Engineer: The target is a DUF5104 domain-containing protein from Clostridium: MEIKKIIASFIVFSLALFQGCSLNDEYITPDEIAKNQSETIINCVKNKDLDSLKEILCEKLKSKDDIDVEIQELFDFIDGNIISYDEPIGRVRGGKTTPEETILKKAGGHIESIVTDTGRHYLIQFSSCIINKGNEDYIGVYSITILDKDKYDSETGYSEDGAKAFGIELLEPIRE

The starting binder is a nanobody: EVQLVESGGGLVQAGGSLRLSCVASGIPIAYHRIAWYRQPPGNERDWVATIGIRYAKYADSVKGRFTVSRDNAKNTLYLQMNSLEPEDTATYYCWDQRNFIWGQGTLVTVSS

In silico complex, binder last:
């Protein structure tokens, strides 16, 4: 299984003369793919890199007419410039396997303790699909949400200001 | 520990209404992607609806009759079911996609 941007380095290694005799071929594990997605997300949000963020989305999201507008709104949700954050987290979260093969592999993660130069605090969460046999349009990141931690009451889940989160997400099941 | 607890199921006549609740503990339910599923007797679980950050989406079979909503202060997700039909008879579950946690379910029986 591959994600678009990260798999490019994998192709370079497999062209290194040894297609059938692998001495230094590198395989990216599903957990590594999820970790790389978490790093790409925070870097794209920090740098407002729309094209690179769009590239890791699943085709179902990427093909939405207003996806570029939604990505820009996601960036605009953060007040100020990001100056620090905790180590991004990405890992496999579940899946479905038959005796012959893995047919579904889901991942997700988060970036906590995001701080901006205006003193605001955020959390980013994401979900992705790494393997989805027969449902290829759903492979990729299918949910990214940003939570405004300054407006979020963790004990009640309530925010006085009302607008405490923004997200780009598919709401339907990614597999029937 | 994360838990989801459904309630509000029961026996209702066709054409009636019920409101189901899903109370979360161990996580804040606000602005999370939580889904309702149902399992008719002898069948697989079917997706009913998902509430996301900005809007909700519904299976075609319930669209216009069911409404999901969220009360962040009570950490509770609701499913308002109107115009119930015998085919809506099922055990209803809420599901937290992020943590892969199912609730125990609440049984809804719709009599003709």
């Amino acid at each position: 299984m591959e994600i678009k941007k990260i798999i490019a380095s994998f192709i370079v290694f497999s062209l290194a003369l040894f297609q059938g005799c692998s001495l230094n071929d590198e395989y990216i594990t599903p957990d590594e793919i999820a970790k790389n997605q978490s790093e790409t997300i925070i870097n794209c949000v920090k740098n407002k890199d729309l094209d690179s963020l769009k590239e890791i989305l699943c085709e179902k999201l990427k093909s939405k007419d207003d996806i570029d507008v939604e990505i820009q709104e996601l960036f605009d949700f953060i007040d100020g410039n990001i100056i620090s954050y905790d180590e991004p987290i990405g890992r496999v979260r579940g899946g479905k396997t038959t005796p012959e093969e893995t047919i579904l592999k889901k991942a997700g993660g988060h970036i906590e303790s995001i701080v901006t130069d205006t003193g605001r605090h955020y959390l980013i969460q994401f979900s992705s699909c790494i393997i989805n046999k027969g449902n290829e349009d759903y492979i990729g990141v299918y949910s990214i949400t940003i939570l405004d931690k300054d407006k979020y009451d963790s004990e009640t889940g309530y925010s006085e200001d009302g607008a405490k989160a923004f997200g780009i997400e598919l709401l339907e099941p990614i597999r029937e | 520990e994360v838990q989801l607890v459904e309630s509000g199921g029961g026996l209702v006549q066709a054409g009636g209404s019920l409101r189901l609740s899903c109370v979360a503990s161990g996580i804040p339910i606000a602005y999370h992607r939580i889904a309702w599923y149902r399992q008719p007797p002898g069948n697989e679980r079917d997706w009913v609806a998902t509430i996301g950050i900005r809007y909700a989406k519904y299976a075609d079979s319930v669209k216009g009759r069911f409404t999901v909503s969220r009360d962040n202060a009570k950490n509770t997700l609701y499913l308002q079911m109107n115009s119930l039909e015998p085919e809506d008879t099922a055990t209803y579950y809420c599901w937290d996609q992020r943590n892969f946690i199912w609730g125990q379910g609440t049984l809804v029986t719709v009599s003709s």

How does it sit?

Analyst: Every structure and outcome here is computed, and none is measured. With each chain numbered sequentially, CDR2 supplies much of the interface. Its Ile53 lies against target Thr145, Ala165, Phe166 and Glu169, while its Arg54 and Lys57 form salt bridges with target Glu70 and Glu172, respectively. Binder Arg33, Thr50, Tyr55 and Lys57 gather around target Leu171. CDR1 reaches target Tyr152, and CDR3 meets target Arg93, Gln125 and Tyr142. This design is the parent sequence until a round improves on it.

Engineer: Do Y31D and Y55N make it a better binder?

Analyst: No, a far worse one is predicted. Binder position 31 remains only marginally in contact, Asn55 loses the tyrosine's packing against target Leu171, and the pose shifts. The two mutations' effects cannot be separated.

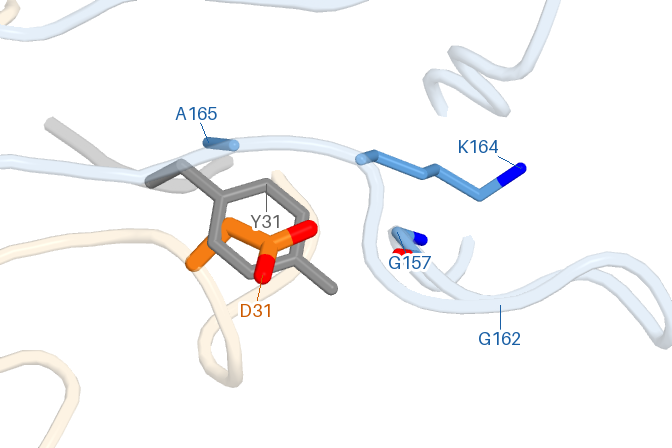
Y31D is shown with the old side chain gray, the new one orange, and target residues, including Lys164 and Ala165, blue. The close-ups each come from a single predicted structure, whose polar contacts are dashed; a bond that most other predictions lack is treated as absent in the text.

Engineer: How does R54L alter the interaction?

Analyst: The predicted interaction is diminished. Binder Leu54 finds new packing in a shifted pose, but the salt bridge to target Glu70 is gone, and binder Ile53 leaves target Ala165 and Phe166. Hydrophobic contact apparently cannot replace what arginine supplies.

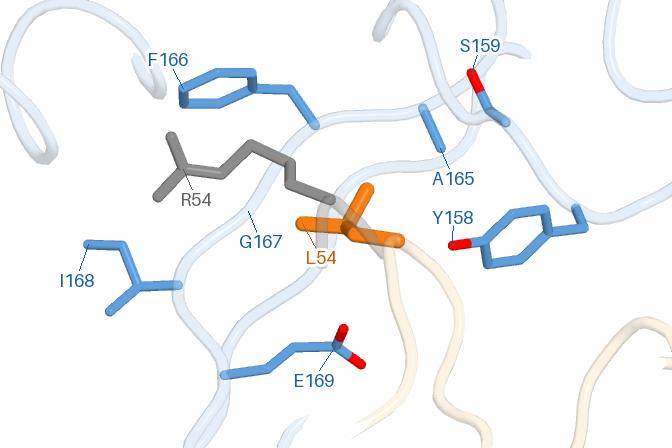
R54L is shown with target Ala165, Phe166, Gly167 and Glu169.

Engineer: Does the variant with Y31Q and H32R bind less or more avidly than the parent sequence?

Analyst: Far less avidly, as modelled. Binder Arg32 gains a salt bridge to target Asp161, but Gln31 only grazes the target, the pose moves, and binder Arg98 leaves target Gln125. These contacts do not readily explain so large a drop.

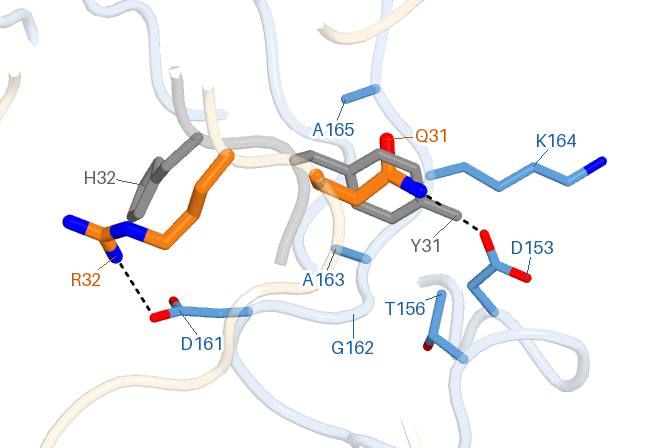
Y31Q and H32R are shown with target Asp161, Gly162, Ala163 and Ala165.

Engineer: Describe how Y55L binds compared with the parent sequence.

Analyst: It is expected to bind more weakly. Binder Tyr55 rests against target Leu171, which the replacement scarcely reaches. The aromatic ring's size and shape probably matter, since being hydrophobic is not enough.

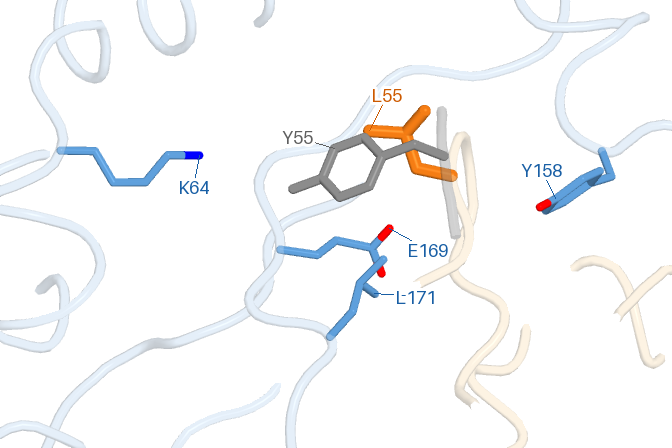
Y55L is shown with target Glu169 and Leu171.

Engineer: Do R54S and F100Y together hurt or help binding?

Analyst: They hurt predicted binding greatly. In the parent sequence, Arg54 pairs with target Glu70 and Phe100 leans on target Arg93. Serine has neither arginine's reach nor its charge, but the variant cannot be placed reliably, so the cause is uncertain.

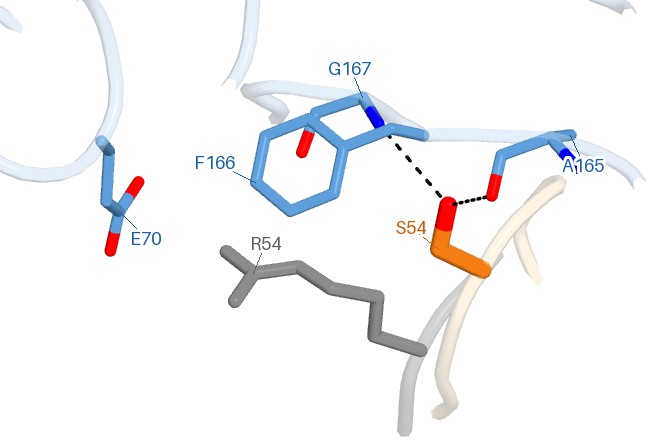
R54S is shown with target Glu70, Phe166 and Gly167.

Engineer: Do R54T and K57W make a better binder?

Analyst: No, the prediction is a much worse one. The mutations remove the positive partners of target Glu70 and Glu172, which may be costly on this acidic surface. No dependable pose shows what the replacements do.

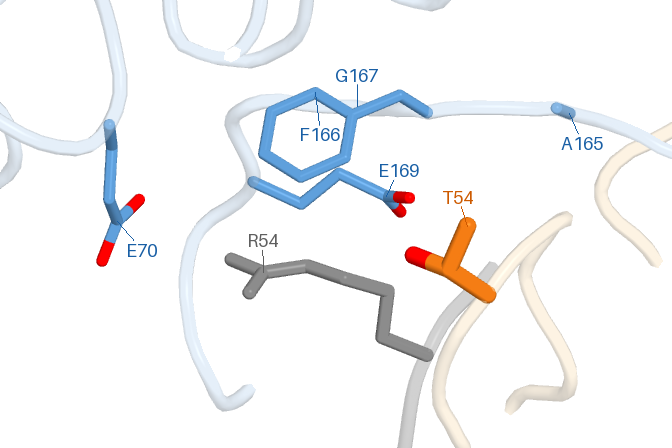
R54T is shown with target Glu70, Phe166 and Glu169.

Engineer: State how R33Y with R54K alters the interaction.

Analyst: It is sharply diminished in the prediction. Binder position 33 trades packing on target Leu171 for hydrogen bonds to target Ser143, Thr145 and Glu169. Binder Lys54 stays positive, yet loses the contacts with target Glu70 and Phe166. Charge alone may be insufficient there, though either mutation could be responsible.

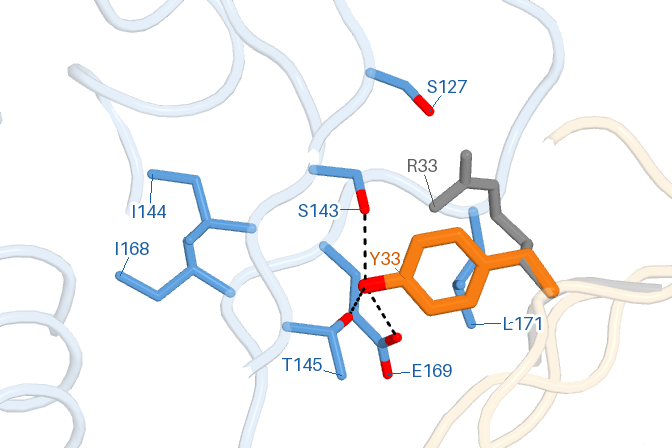
R33Y is shown with target Ser143, Thr145, Glu169 and Leu171.

Engineer: Does A30F bind less or more avidly than the parent sequence?

Analyst: More avidly, by prediction, so it is carried forward. Binder Ala30 only brushes target Tyr152, whereas Phe30 settles against target Leu147, Tyr152 and Tyr158. Neighbouring binder Tyr31 gains packing on target Gln125 and hydrogen bonds to the backbone of target Leu123 and Thr145. The new ring seems to cover a hydrophobic patch and help seat CDR1.

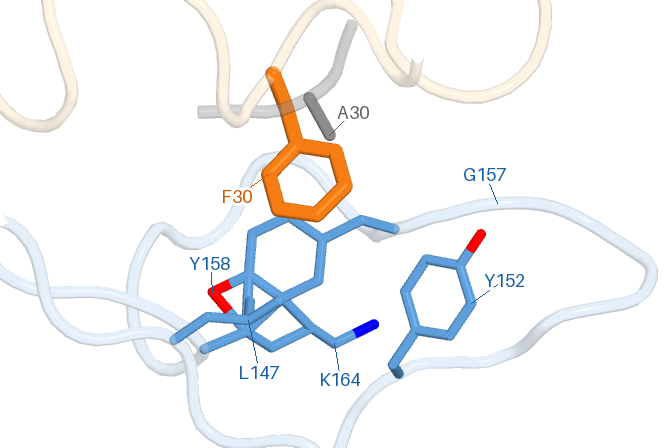
A30F is shown with target Leu147, Tyr152 and Tyr158.

Engineer: How does a variant with R54L and F100W compare with this new parent sequence?

Analyst: Its computed binding is far weaker. Beforehand, binder Arg54 lies against target Phe166, and binder Phe100 against target Arg93, Gly94 and Lys106. Afterwards, the pose is too uncertain to interpret. R54L is unfavorable alone in the starting design, but the tryptophan's share is unknown.

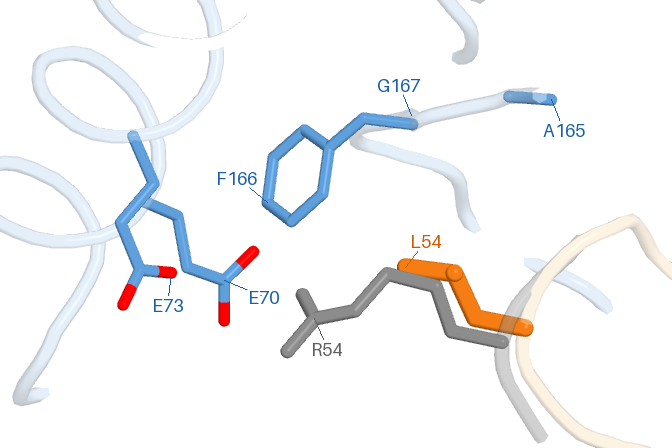
R54L is shown with target Glu70, Glu73 and Phe166.

Engineer: Say whether G52Q hurts or helps.

Analyst: It is predicted to hurt badly. Binder Gly52 lightly touches target Glu169 and Leu171, and the glutamine variant has no trustworthy placement. A side chain may crowd this spot or disturb a backbone shape that glycine permits.

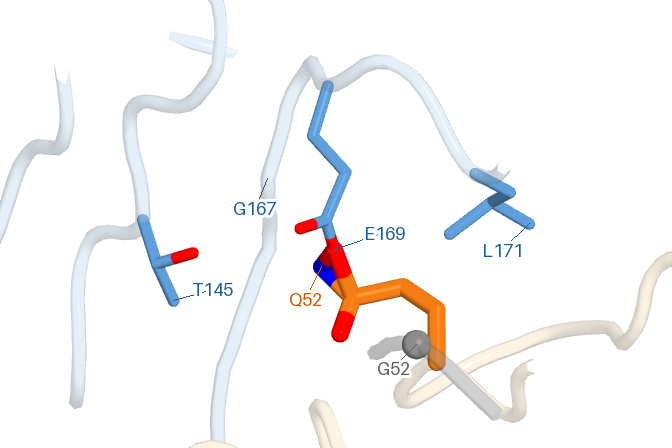
G52Q is shown with target Glu169 and Leu171.

Engineer: Does R54E make this a better binder?

Analyst: No, a far worse one, as computed. Binder Glu54 still meets target Phe166, while binder Phe30 loses target Tyr158. Those small changes explain little. More plausibly, the region around target Glu70 and Glu73 favors arginine and repels a negative charge.

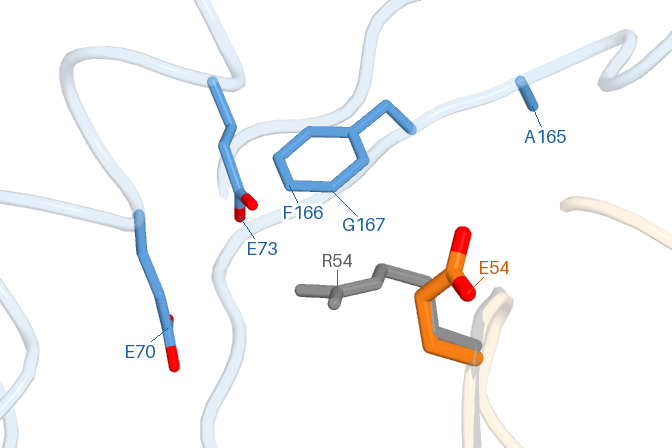
R54E is shown with target Glu70, Glu73 and Phe166.

Engineer: How do F30G and R33I alter the interaction?

Analyst: The modelled interaction is diminished. Binder Gly30 gives up the ring's packing, and Ile33 meets target Glu169 in place of target Tyr142 and Leu170. The pose shifts, and binder Tyr31 loses the contacts gained with A30F. That fits an anchoring role for Phe30 without isolating it.

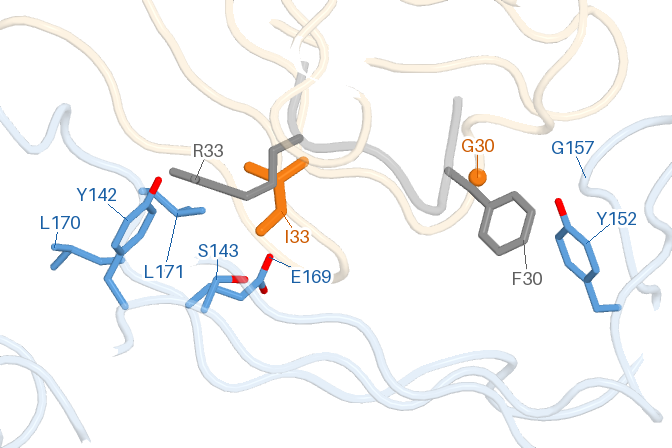
F30G and R33I are shown with target Tyr142, Tyr152, Glu169 and Leu170.

Engineer: With Y31F and F100D, is binding less or more avid?

Analyst: More avid in the prediction, and both mutations join the parent sequence. Binder Phe31 loses the tyrosine's hydrogen bonds but keeps its packing on target Leu123, Gln125, Thr145, Ile146 and Leu147, adding Ala165. The hydroxyl therefore looks dispensable. Binder Asp100 gives up packing on target Arg93, Gly94 and Lys106 and has no stable contact at this stage. Neither mutation can take the credit alone.

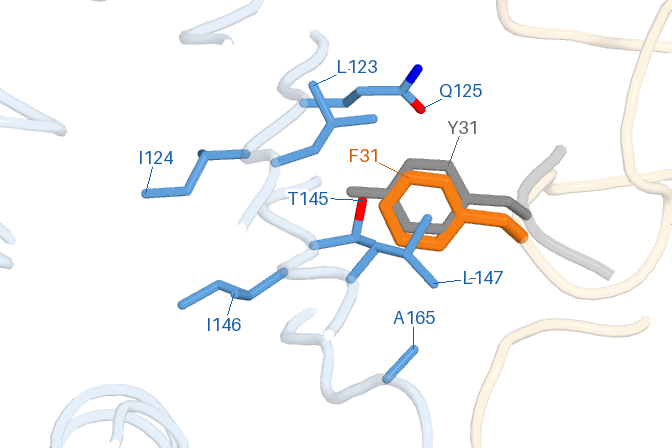
Y31F is shown with target Leu123, Gln125, Thr145, Leu147 and Ala165.

Engineer: Describe binding with P28A and G52S.

Analyst: It is expected to be much weaker than for the parent sequence. Binder Ala28 keeps the proline's contact with target Tyr152. Binder Ser52 hydrogen-bonds to target Glu169, but the backbone of binder Ile53 loses its own bond to that residue. That may be a poor exchange, although losing the rigid proline could also matter.

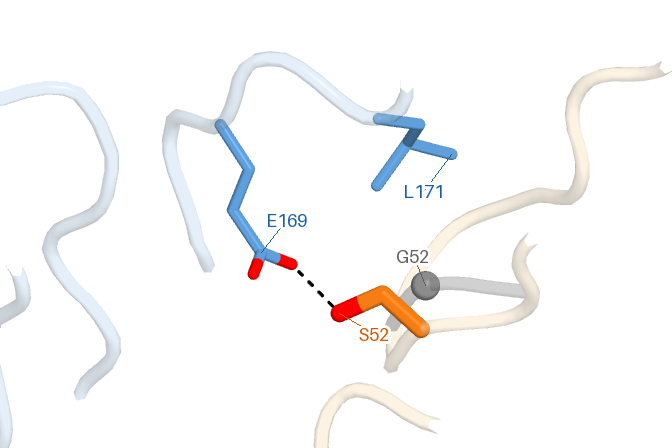
G52S is shown with target Glu169 and Leu171.

Engineer: Do K57L and R98Y hurt or help?

Analyst: They help predicted binding, and both are kept. Binder Leu57 loses the salt bridge to target Glu172 but packs against it and target Leu171. Binder Arg98 sits near the like charge of target Arg93, whereas Tyr98 packs against that arginine and hydrogen-bonds to it and target His110. Binder Arg33 also gains a salt bridge to target Glu169. Relief of repulsion is a plausible contributor, though the mutations are not separated.

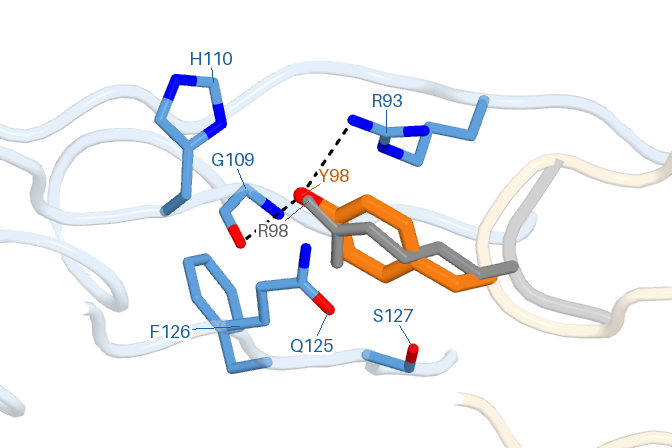
R98Y is shown with target Arg93, Gly109, His110 and Gln125.

Engineer: Does R33P make a better binder?

Analyst: No, a worse one is predicted. Binder Pro33 still lies against target Glu169 and Leu171, but cannot form the arginine's salt bridge to Glu169 or its hydrogen bond to target Ser143. Those polar contacts probably count, and proline may also constrain the backbone.

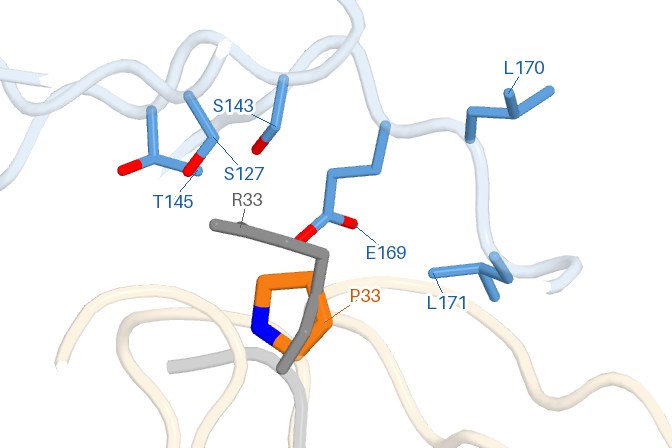
R33P is shown with target Ser143, Glu169 and Leu171.

Engineer: State how G52N with Y55H alters the interaction.

Analyst: The computed interaction is diminished. Like serine, binder Asn52 hydrogen-bonds to target Glu169 while binder Ile53 loses its backbone bond there. Binder His55 lacks the tyrosine's bond to the backbone of target Glu169 and hardly reaches target Leu171. Either change could contribute.

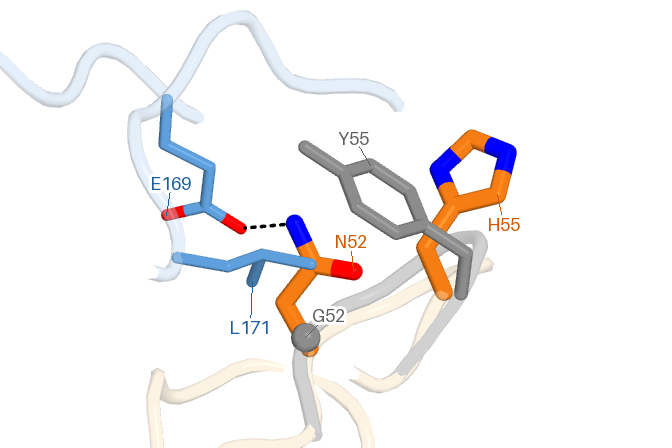
G52N and Y55H are shown with target Glu169 and Leu171.

Engineer: Which design is best overall?

Analyst: The one carrying A30F, Y31F, K57L, R98Y and F100D: EVQLVESGGGLVQAGGSLRLSCVASGIPIFFHRIAWYRQPPGNERDWVATIGIRYALYADSVKGRFTVSRDNAKNTLYLQMNSLEPEDTATYYCWDQYNDIWGQGTLVTVSS

It is predicted to bind far better than the start, with a confidently modelled interface in which binder Asp100 now forms a salt bridge with target Lys106.

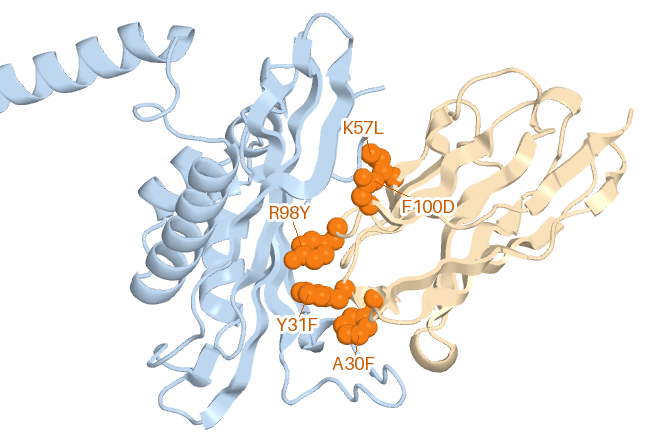
The final complex is shown with the target pale blue, the binder pale orange, and side chains that differ from the start as orange spheres.

Engineer: What does this target want from a binder?

Analyst: The predictions favor aromatic rings at binder positions 30 and 31, covering the surface around target Leu147, Tyr152 and Thr145. Of the retained mutations, only A30F shows its benefit alone. Binder Phe31 with Asp100, and Leu57 with Tyr98, are favored as pairs, suggesting that positive target Arg93 and Lys106 suit a neutral hydrogen-bonding ring and an acid, respectively.

They also favor preserving the binder's core: Arg33 facing target Glu169, hydrophobic Ile53 against target Phe166, Arg54 near target Glu70, and Tyr55 on target Leu171, with glycine at binder position 52. The binder changes to avoid are adding a side chain at 52, replacing the tyrosine at 55, putting proline at 33, and exchanging the arginine at 54, especially for an acid. In these predictions, new hydrogen bonds do not compensate for disturbing that core.